# Side-chain substitutions in a nanobody against a Hymenobacter DUF2314 protein

The binder covered a surface of a Hymenobacter DUF2314 domain-containing protein where helices, strands and loops bring hydrophobic side chains together with several glutamates. All structures and binding effects described here were inferred by computation, not observed.

Target sequence: MYSIESNDPEMTLAIKRGKASFSQFLSAMQQQDSANSNFAVKVHYDDGEQVEHIWLSNLTVENSQLYGVVDNVPEFTKQVKEGQKVKVDTSLVTDWNYTRGKKLIGGYTIKLLRERMTPAERTEFDESTGWEIE

Starting nanobody: QVQLQESGGGLVQAGGSLRLSCAASGNISSFYEMGWYRQAPGKEREFVAGILRTSTRYADSVKGRFTISRDNAKNTVYLQMNSLKPEDTAVYYCAAINVLTGNEYWGQGTQVTVSS

Backbone model:
């Protein structure tokens, strides 16, 4: 799928923030603090024609490699399928999140998209996800 | 896979009405904002109306004249356009935007022409 809009500098900045803070995510996951859960990363898949972003959840570390499970339905890419366990290429990570209680930590691109919603839409979004977002 | 097909465009006199439909195939979750955008010749594509679950929003230029609605049983989104003006002439595109991933999916567009 092509982006019809030209450059989106706010999204570019949100992706940059996610990439620059990825070590925070890894540290939080490695601490195994029971208050933190639902660790996920967003990666992009590029087939030369289209870029598609996929959330990976249920992250594990096996033989010093990060793995995750595809957590949204790919609409174009054929490189992965929903529910597939895949190796995470950390150079392709564009966002990350986890929750502490209900509080969403990270999720810079999610938070940007939520800021573009109306107050009523944000209320329904928060109810659907169960997240507390400040 | 999400695929979107618009219909209902055409030629109408100023003051008239049209109803656009966007039939979606594939899995449309509650995390997709469905919407209508339009592009007139020589202009940038602009937002018209959107719906996320039950919440709706509209561009100022169409408030009070256009109504977006959704029929979940038919997996279809509608744009009721009333009191049409020549300035509403454009290709109207249906879009689905996944608000968790940021991925965008677009229909092919349907022409609306409003004659004076």
């Amino acid at each position: 799928m092509y982006s019809i809009e030209s450059n989106d500098p706010e999204m570019t900045l949100a992706i940059k923030r996610g990439k620059a803070s990825f070590s925070q995510f890894l540290s939080a996951m490695q601490q195994q603090d029971s208050a933190n859960s639902n660790f996920a990363v967003k990666v992009h898949y590029d087939d030369g024609e289209q870029v598609e972003h996929i959330w990976l959840s249920n992250l594990t570390v096996e033989n010093s490699q990060l793995y995750g499970v595809v957590d949204n339905v790919p609409e174009f890419t054929k490189q992965v399928k929903e529910g597939q366990k895949v190796k995470v290429d950390t150079s392709l990570v564009t966002d990350w999140n986890y929750t502490r209680g209900k509080k969403l930590i990270g999720g810079y691109t999610i938070k940007l998209l939520r800021e573009r919603m109306t107050p009523a839409e944000r209320t329904e979004f928060d109810e659907s996800t169960g997240w507390e977002i400040e | 896979q999400v695929q979107l097909q618009e219909s209902g465009g055409g030629l109408v006199q100023a003051g008239g009405s049209l109803r656009l439909s966007c039939a979606a195939s594939g899995n449309i979750s509650s995390f997709y904002e469905m919407g209508w955008y339009r592009q007139a010749p020589g202009k940038e594509r602009e937002f018209v109306a959107g719906i996320l679950r039950t919440s709706t929003r509209y561009a100022d230029s169409v408030k009070g004249r256009f109504t977006i609605s959704r029929d979940n049983a038919k997996n279809t989104v509608y744009l009721q356009m009333n009191s049409l003006k020549p300035e509403d002439t454009a290709v109207y595109y249906c879009a689905a935007i996944n608000v968790l991933t940021g991925n965008e999916y677009w229909g092919q567009g349907t022409q609306v022409t409003v004659s004076s």

Residues are numbered sequentially along each chain, without an antibody numbering scheme. Each variant was made from, and compared with, the best design up to that point, termed the parent sequence.

## 1. Positions 104 and 105

The first variant changed E to M at position 104 and Y to G at position 105, both in CDR3. E104 had grazed the target's N-terminus, while Y105 hydrogen-bonded to target E52 and packed against E75 and F76. The pair was predicted to be a heavy loss for binding. No reliable pose emerged, possibly because the aromatic ring was gone, although the two effects could not be separated.

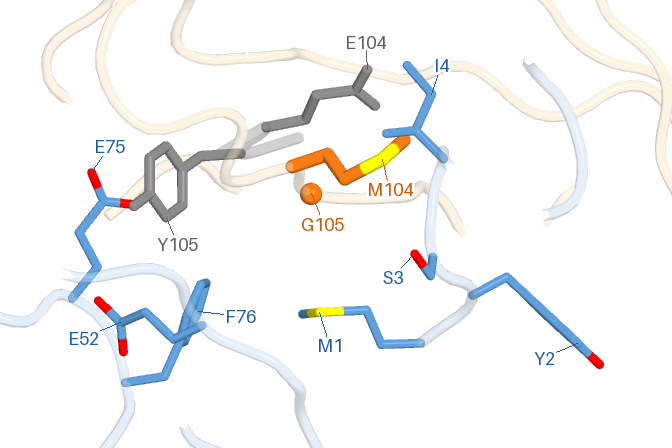
Substitutions at 104 and 105 beside target I4, E52, E75 and F76, with old side chains gray, new ones orange and target residues blue. Throughout, dashed lines are the polar contacts of just the one model drawn; the text follows the consensus of the predictions, so the two can differ.

## 2. Positions 53 and 103

R to Y at position 53 (CDR2) accompanied N to D at position 103 (CDR3). R53 had contacted target E124 and S128; N103 had rested against target E52 and H53, hydrogen-bonding to the latter's backbone. The prediction was that binding weakened greatly. Y53 lay on target M117 and E121, while D103 placed a negative charge near target E52 and E75, a plausible source of repulsion.

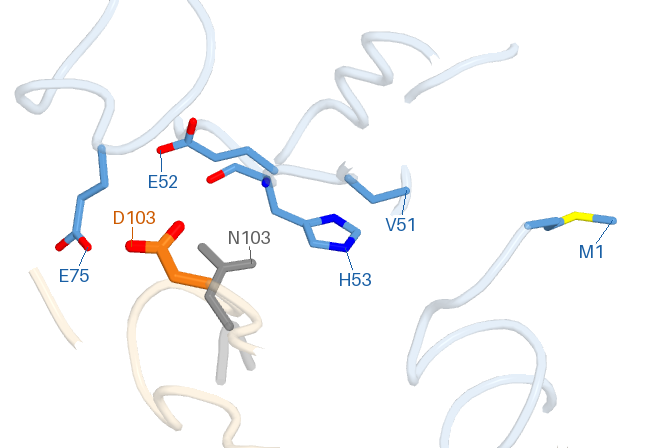
N to D at position 103, with target E52, H53 and E75.

## 3. Position 101

T to N at position 101 replaced a CDR3 residue that packed against target N72 and hydrogen-bonded through its backbone to target K42. This rendered the binder less potent in the model. The backbone bond survived but the packing did not, suggesting that branched threonine fitted better.

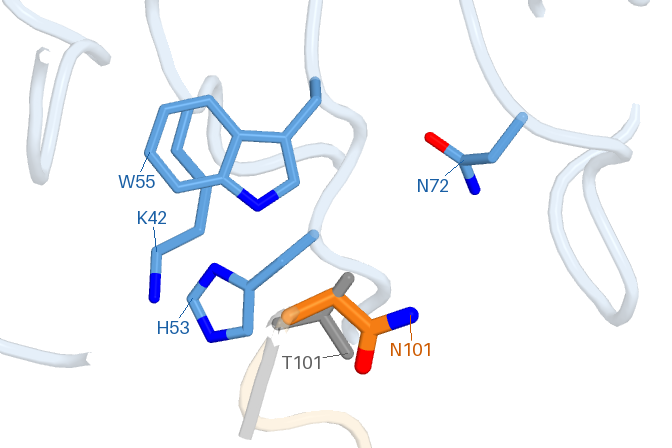
T to N at position 101, with target K42 and N72.

## 4. Position 55

S to A at position 55 removed a CDR2 hydroxyl. The serine had packed against target A120 and E121, with side-chain and backbone hydrogen bonds to E124. The substitution was judged a gain for predicted binding and was carried forward. Alanine kept the backbone bond and packed against all three residues, while binder R53 gained a salt bridge to target E127. The hydroxyl was apparently dispensable.

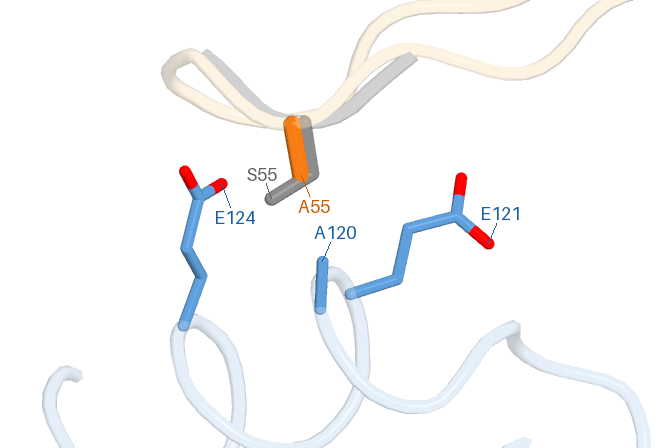
S to A at position 55, with target A120, E121 and E124.

## 5. Positions 53 and 100

R to L at position 53 was combined with L to F at position 100 (CDR3). R53 had contacted target E124 and E127; L100 had packed against target F125 and W131, its backbone bonded to W55. Binding was expected to weaken. F100 kept those contacts and added target T129, but L53 only packed against E124. Losing the salt bridge may have outweighed the extra packing in this pose.

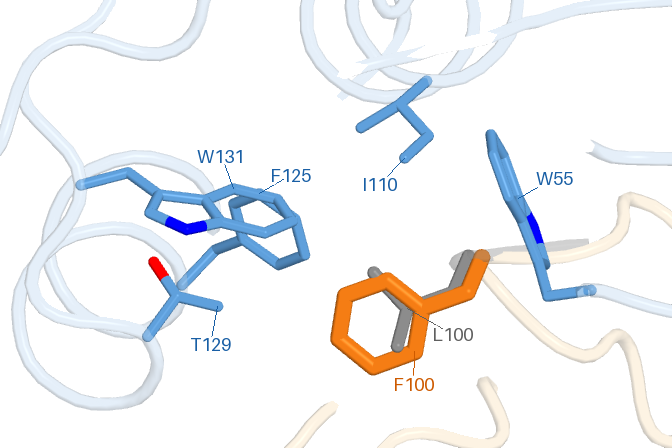
L to F at position 100, with target W55, F125, T129 and W131.

## 6. Position 105

Y to A at position 105 removed the side chain that contacted target E52, E75 and F76. It left the binder far less potent by prediction. Alanine made no persistent contact, and binder V2 lost hold of target E75. As with the earlier glycine, a small residue seemed unable to replace tyrosine's broad ring and hydroxyl.

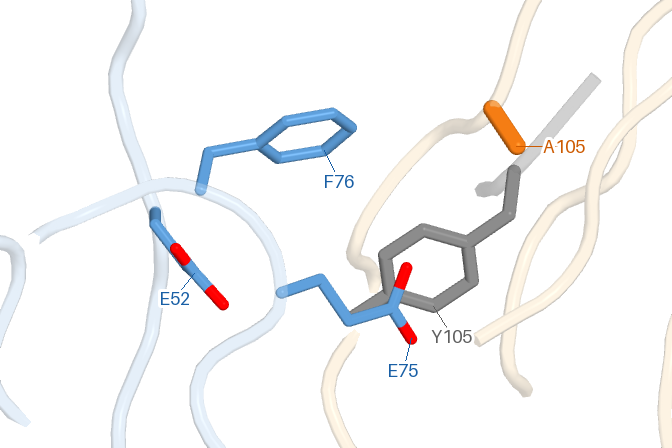
Y to A at position 105, with target E52, E75 and F76.

## 7. Position 31

F to K at position 31 altered a CDR1 residue that packed against target S128 and T129. The substitution counted as a loss for computed binding. Lysine found no stable partner and the pose shifted, suggesting that this site preferred a hydrophobic side chain to a flexible, charged one.

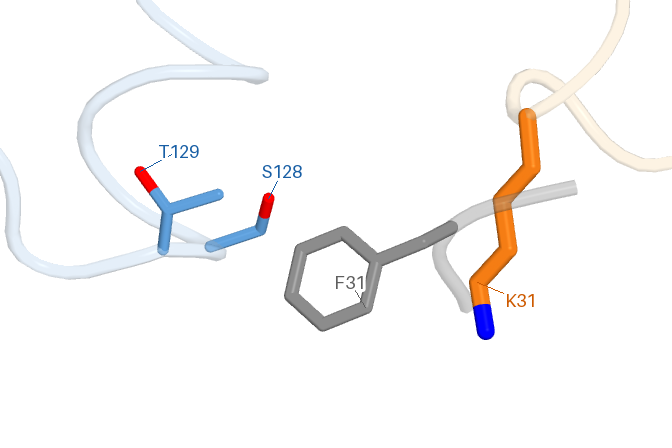
F to K at position 31, with target S128 and T129.

## 8. Position 30

S to T at position 30 added a methyl group to a CDR1 residue that only brushed target S128. The prediction was that binding stayed essentially unchanged, and the parent sequence was retained. Threonine was equally peripheral, which probably explained the indifference.

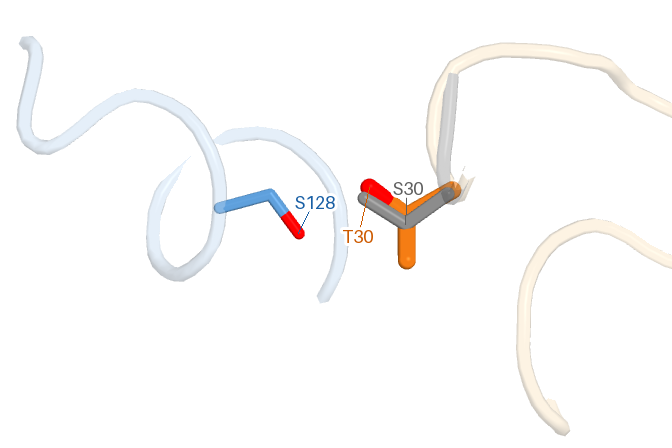
S to T at position 30, with target S128.

## 9. Positions 100 and 102

L to F at position 100 was paired with G to T at position 102, also in CDR3. L100 had contacted target W55, F125 and W131, whereas G102 scarcely reached target L113. Together they made the binder more potent in the model, and both entered the parent sequence.

F100 again added target T129, and T102 packed against target M11 and hydrogen-bonded to K42. The pose shifted, giving binder E33 a salt bridge to target R116 and bringing framework Y37 against target Y2. Filling the space beside the glycine plausibly helped, though neither substitution was isolated here.

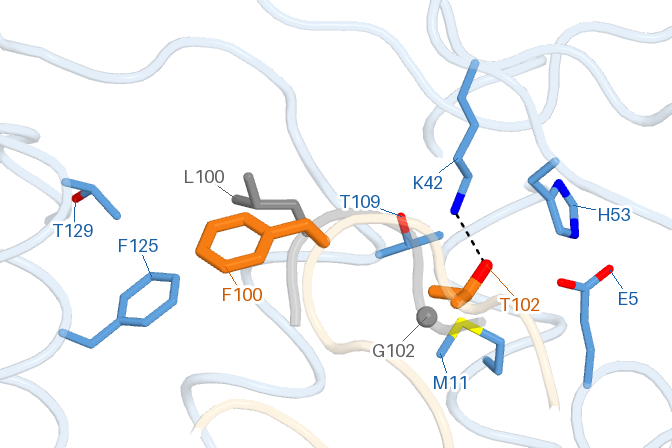
L to F at position 100 and G to T at position 102, with target M11, K42, F125 and T129.

## 10. Positions 31 and 53

F to I at position 31 accompanied R to L at position 53. In the shifted pose, F31 had packed against target M117 and F125, while R53 packed against target E121 and formed a salt bridge with E124. The pair was rated a gain for predicted binding and was kept. I31 retained the F125 contact, and L53 lay on M117 and E121. Leucine now had a hydrophobic partner that it lacked in variant 5, which may explain the contrast, although its companion substitution also differed.

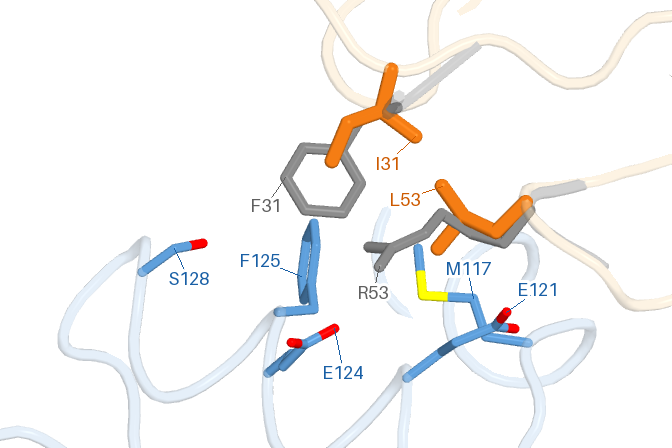
F to I at position 31 and R to L at position 53, with target M117, E121, E124 and F125.

## 11. Position 102

T to G at position 102 reverted the residue that contacted target M11 and K42. Binding was predicted to weaken sharply. Glycine lost both contacts, the pose shifted, and binder E33 and Y37 parted from target R116 and Y2. This single substitution implied that threonine helped hold the whole arrangement in place.

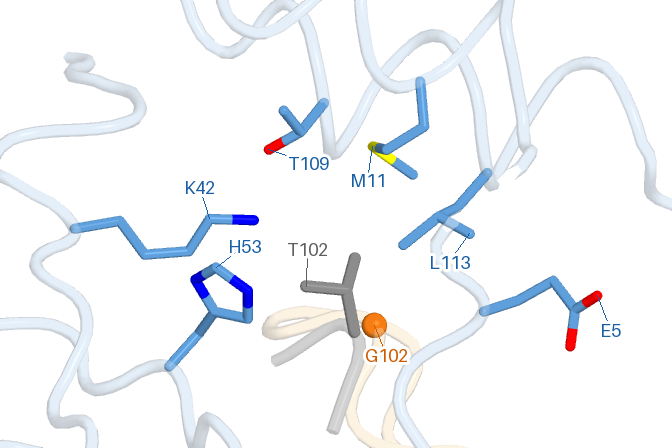
T to G at position 102, with target M11, K42 and L113.

## 12. Positions 53 and 97

L to R at position 53 was combined with I to L at position 97 (CDR3). L53 had packed against target M117 and E121, and I97 against target I4. The pair lowered the binder's modelled potency. R53 regained the E124 salt bridge but left M117, L97 moved to target L113, and binder I31 lost target F125. The restored charge pair apparently did not compensate for the disturbed packing.

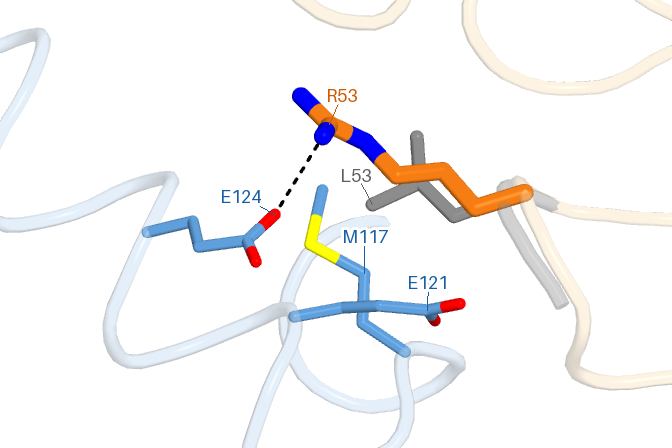
L to R at position 53, with target M117, E121 and E124.

## 13. Positions 33 and 100

E to Q at position 33 (CDR1) accompanied F to M at position 100. E33 had formed the salt bridge to target R116, and F100 had packed against target F125, T129 and W131. The combination amounted to a loss for computed binding. Q33 offered R116 only a neutral hydrogen bond, while M100 exchanged T129 for target I110. Either the missing charge or the missing ring could have been responsible.

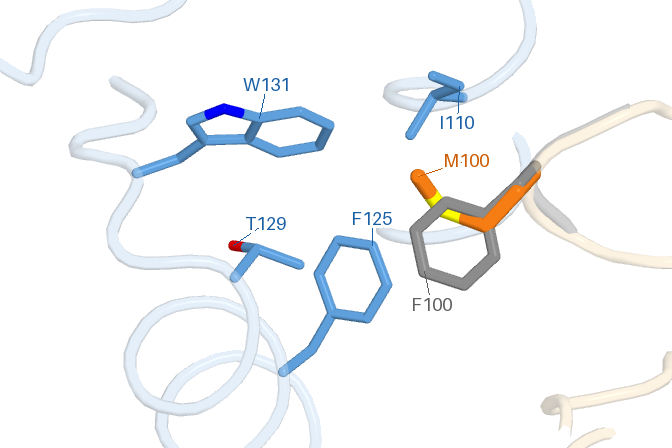
F to M at position 100, with target I110, F125, T129 and W131.

## 14. Position 103

N to R at position 103 replaced the amide lying against target E52 and H53. The expectation from modelling was much weaker binding. No dependable pose was obtained, leaving no contacts to explain the result. Since the aspartate-containing variant also fared badly, the site may require a compact, neutral residue despite the nearby glutamates.

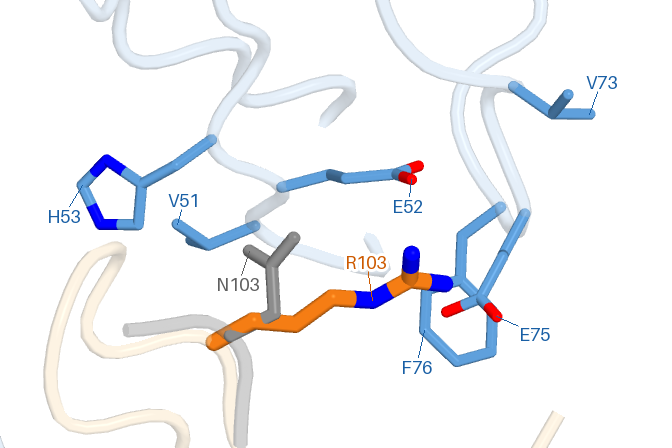
N to R at position 103, laid onto the earlier design's pose, with target E52, H53 and E75.

## 15. Positions 53 and 98

L to Q at position 53 was paired with N to M at position 98 (CDR3). L53 had rested on target M117 and E121, while N98 only skirted target L113. These substitutions made the binder less potent by prediction. M98 remained marginal; Q53 packed against E121 and bonded to it through the backbone, but left M117. That loss of hydrophobic contact may have contributed, as may the disappearance of binder E33's salt bridge.

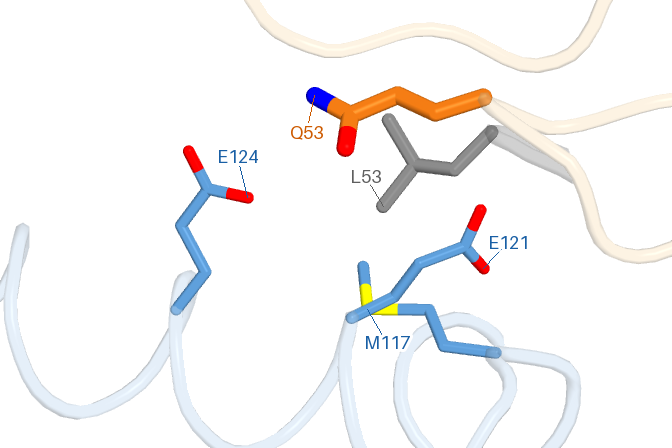
L to Q at position 53, with target M117, E121 and E124.

## 16. Positions 52 and 57

L to R at position 52 accompanied R to K at position 57, both in CDR2. L52 had packed against target R116 and M117, and R57 against R116 despite their like charges. Binding was predicted to weaken substantially. Both new residues contacted target Y2, R52 hydrogen-bonded to the R116 backbone, and binder E33 lost its salt bridge. An added positive charge in place of leucine probably suited the neighborhood of R116 poorly, though it was not tested alone.

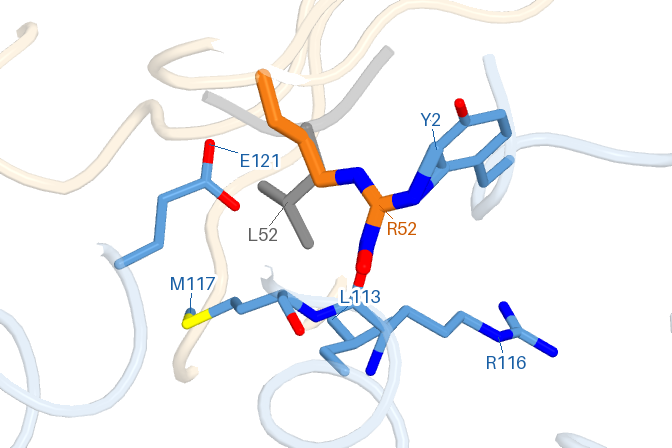
L to R at position 52, with target Y2, R116 and M117.

## What the target wanted from a binder

The best design was variant 10, carrying I31, L53, A55, F100 and T102. Its predicted binding was far better than that of the starting nanobody, and its interface was modelled with confidence.

Final sequence: QVQLQESGGGLVQAGGSLRLSCAASGNISSIYEMGWYRQAPGKEREFVAGILLTATRYADSVKGRFTISRDNAKNTVYLQMNSLKPEDTAVYYCAAINVFTTNEYWGQGTQVTVSS

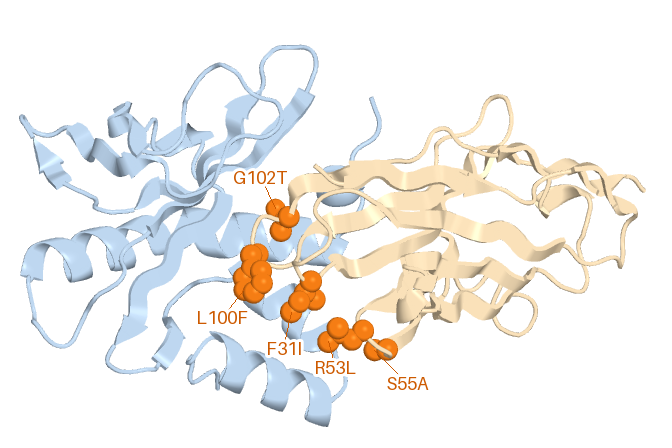
The final complex, with the target pale blue, the binder pale orange and side chains differing from the start as orange spheres.

The predictions favored an interface centered on CDR3. Single substitutions supported threonine at 102 against target M11 and K42, a compact neutral amide at 103 against target E52 and H53, tyrosine at 105 against target E75 and F76, and threonine at 101. With less direct evidence, they favored phenylalanine at 100 beside target F125 and W131.

Along the target's helices, the predictions favored hydrophobic residues at binder positions 31, 52 and 53 to cover target F125 and M117, alanine at 55, and an acid at 33 opposite target R116. Apart from alanine, these preferences rested largely on paired substitutions, and that at 53 appeared to depend on the pose. The predictions argued against shrinking binder positions 102 or 105, placing either charge at 103, or introducing positive charge at 31 or 52.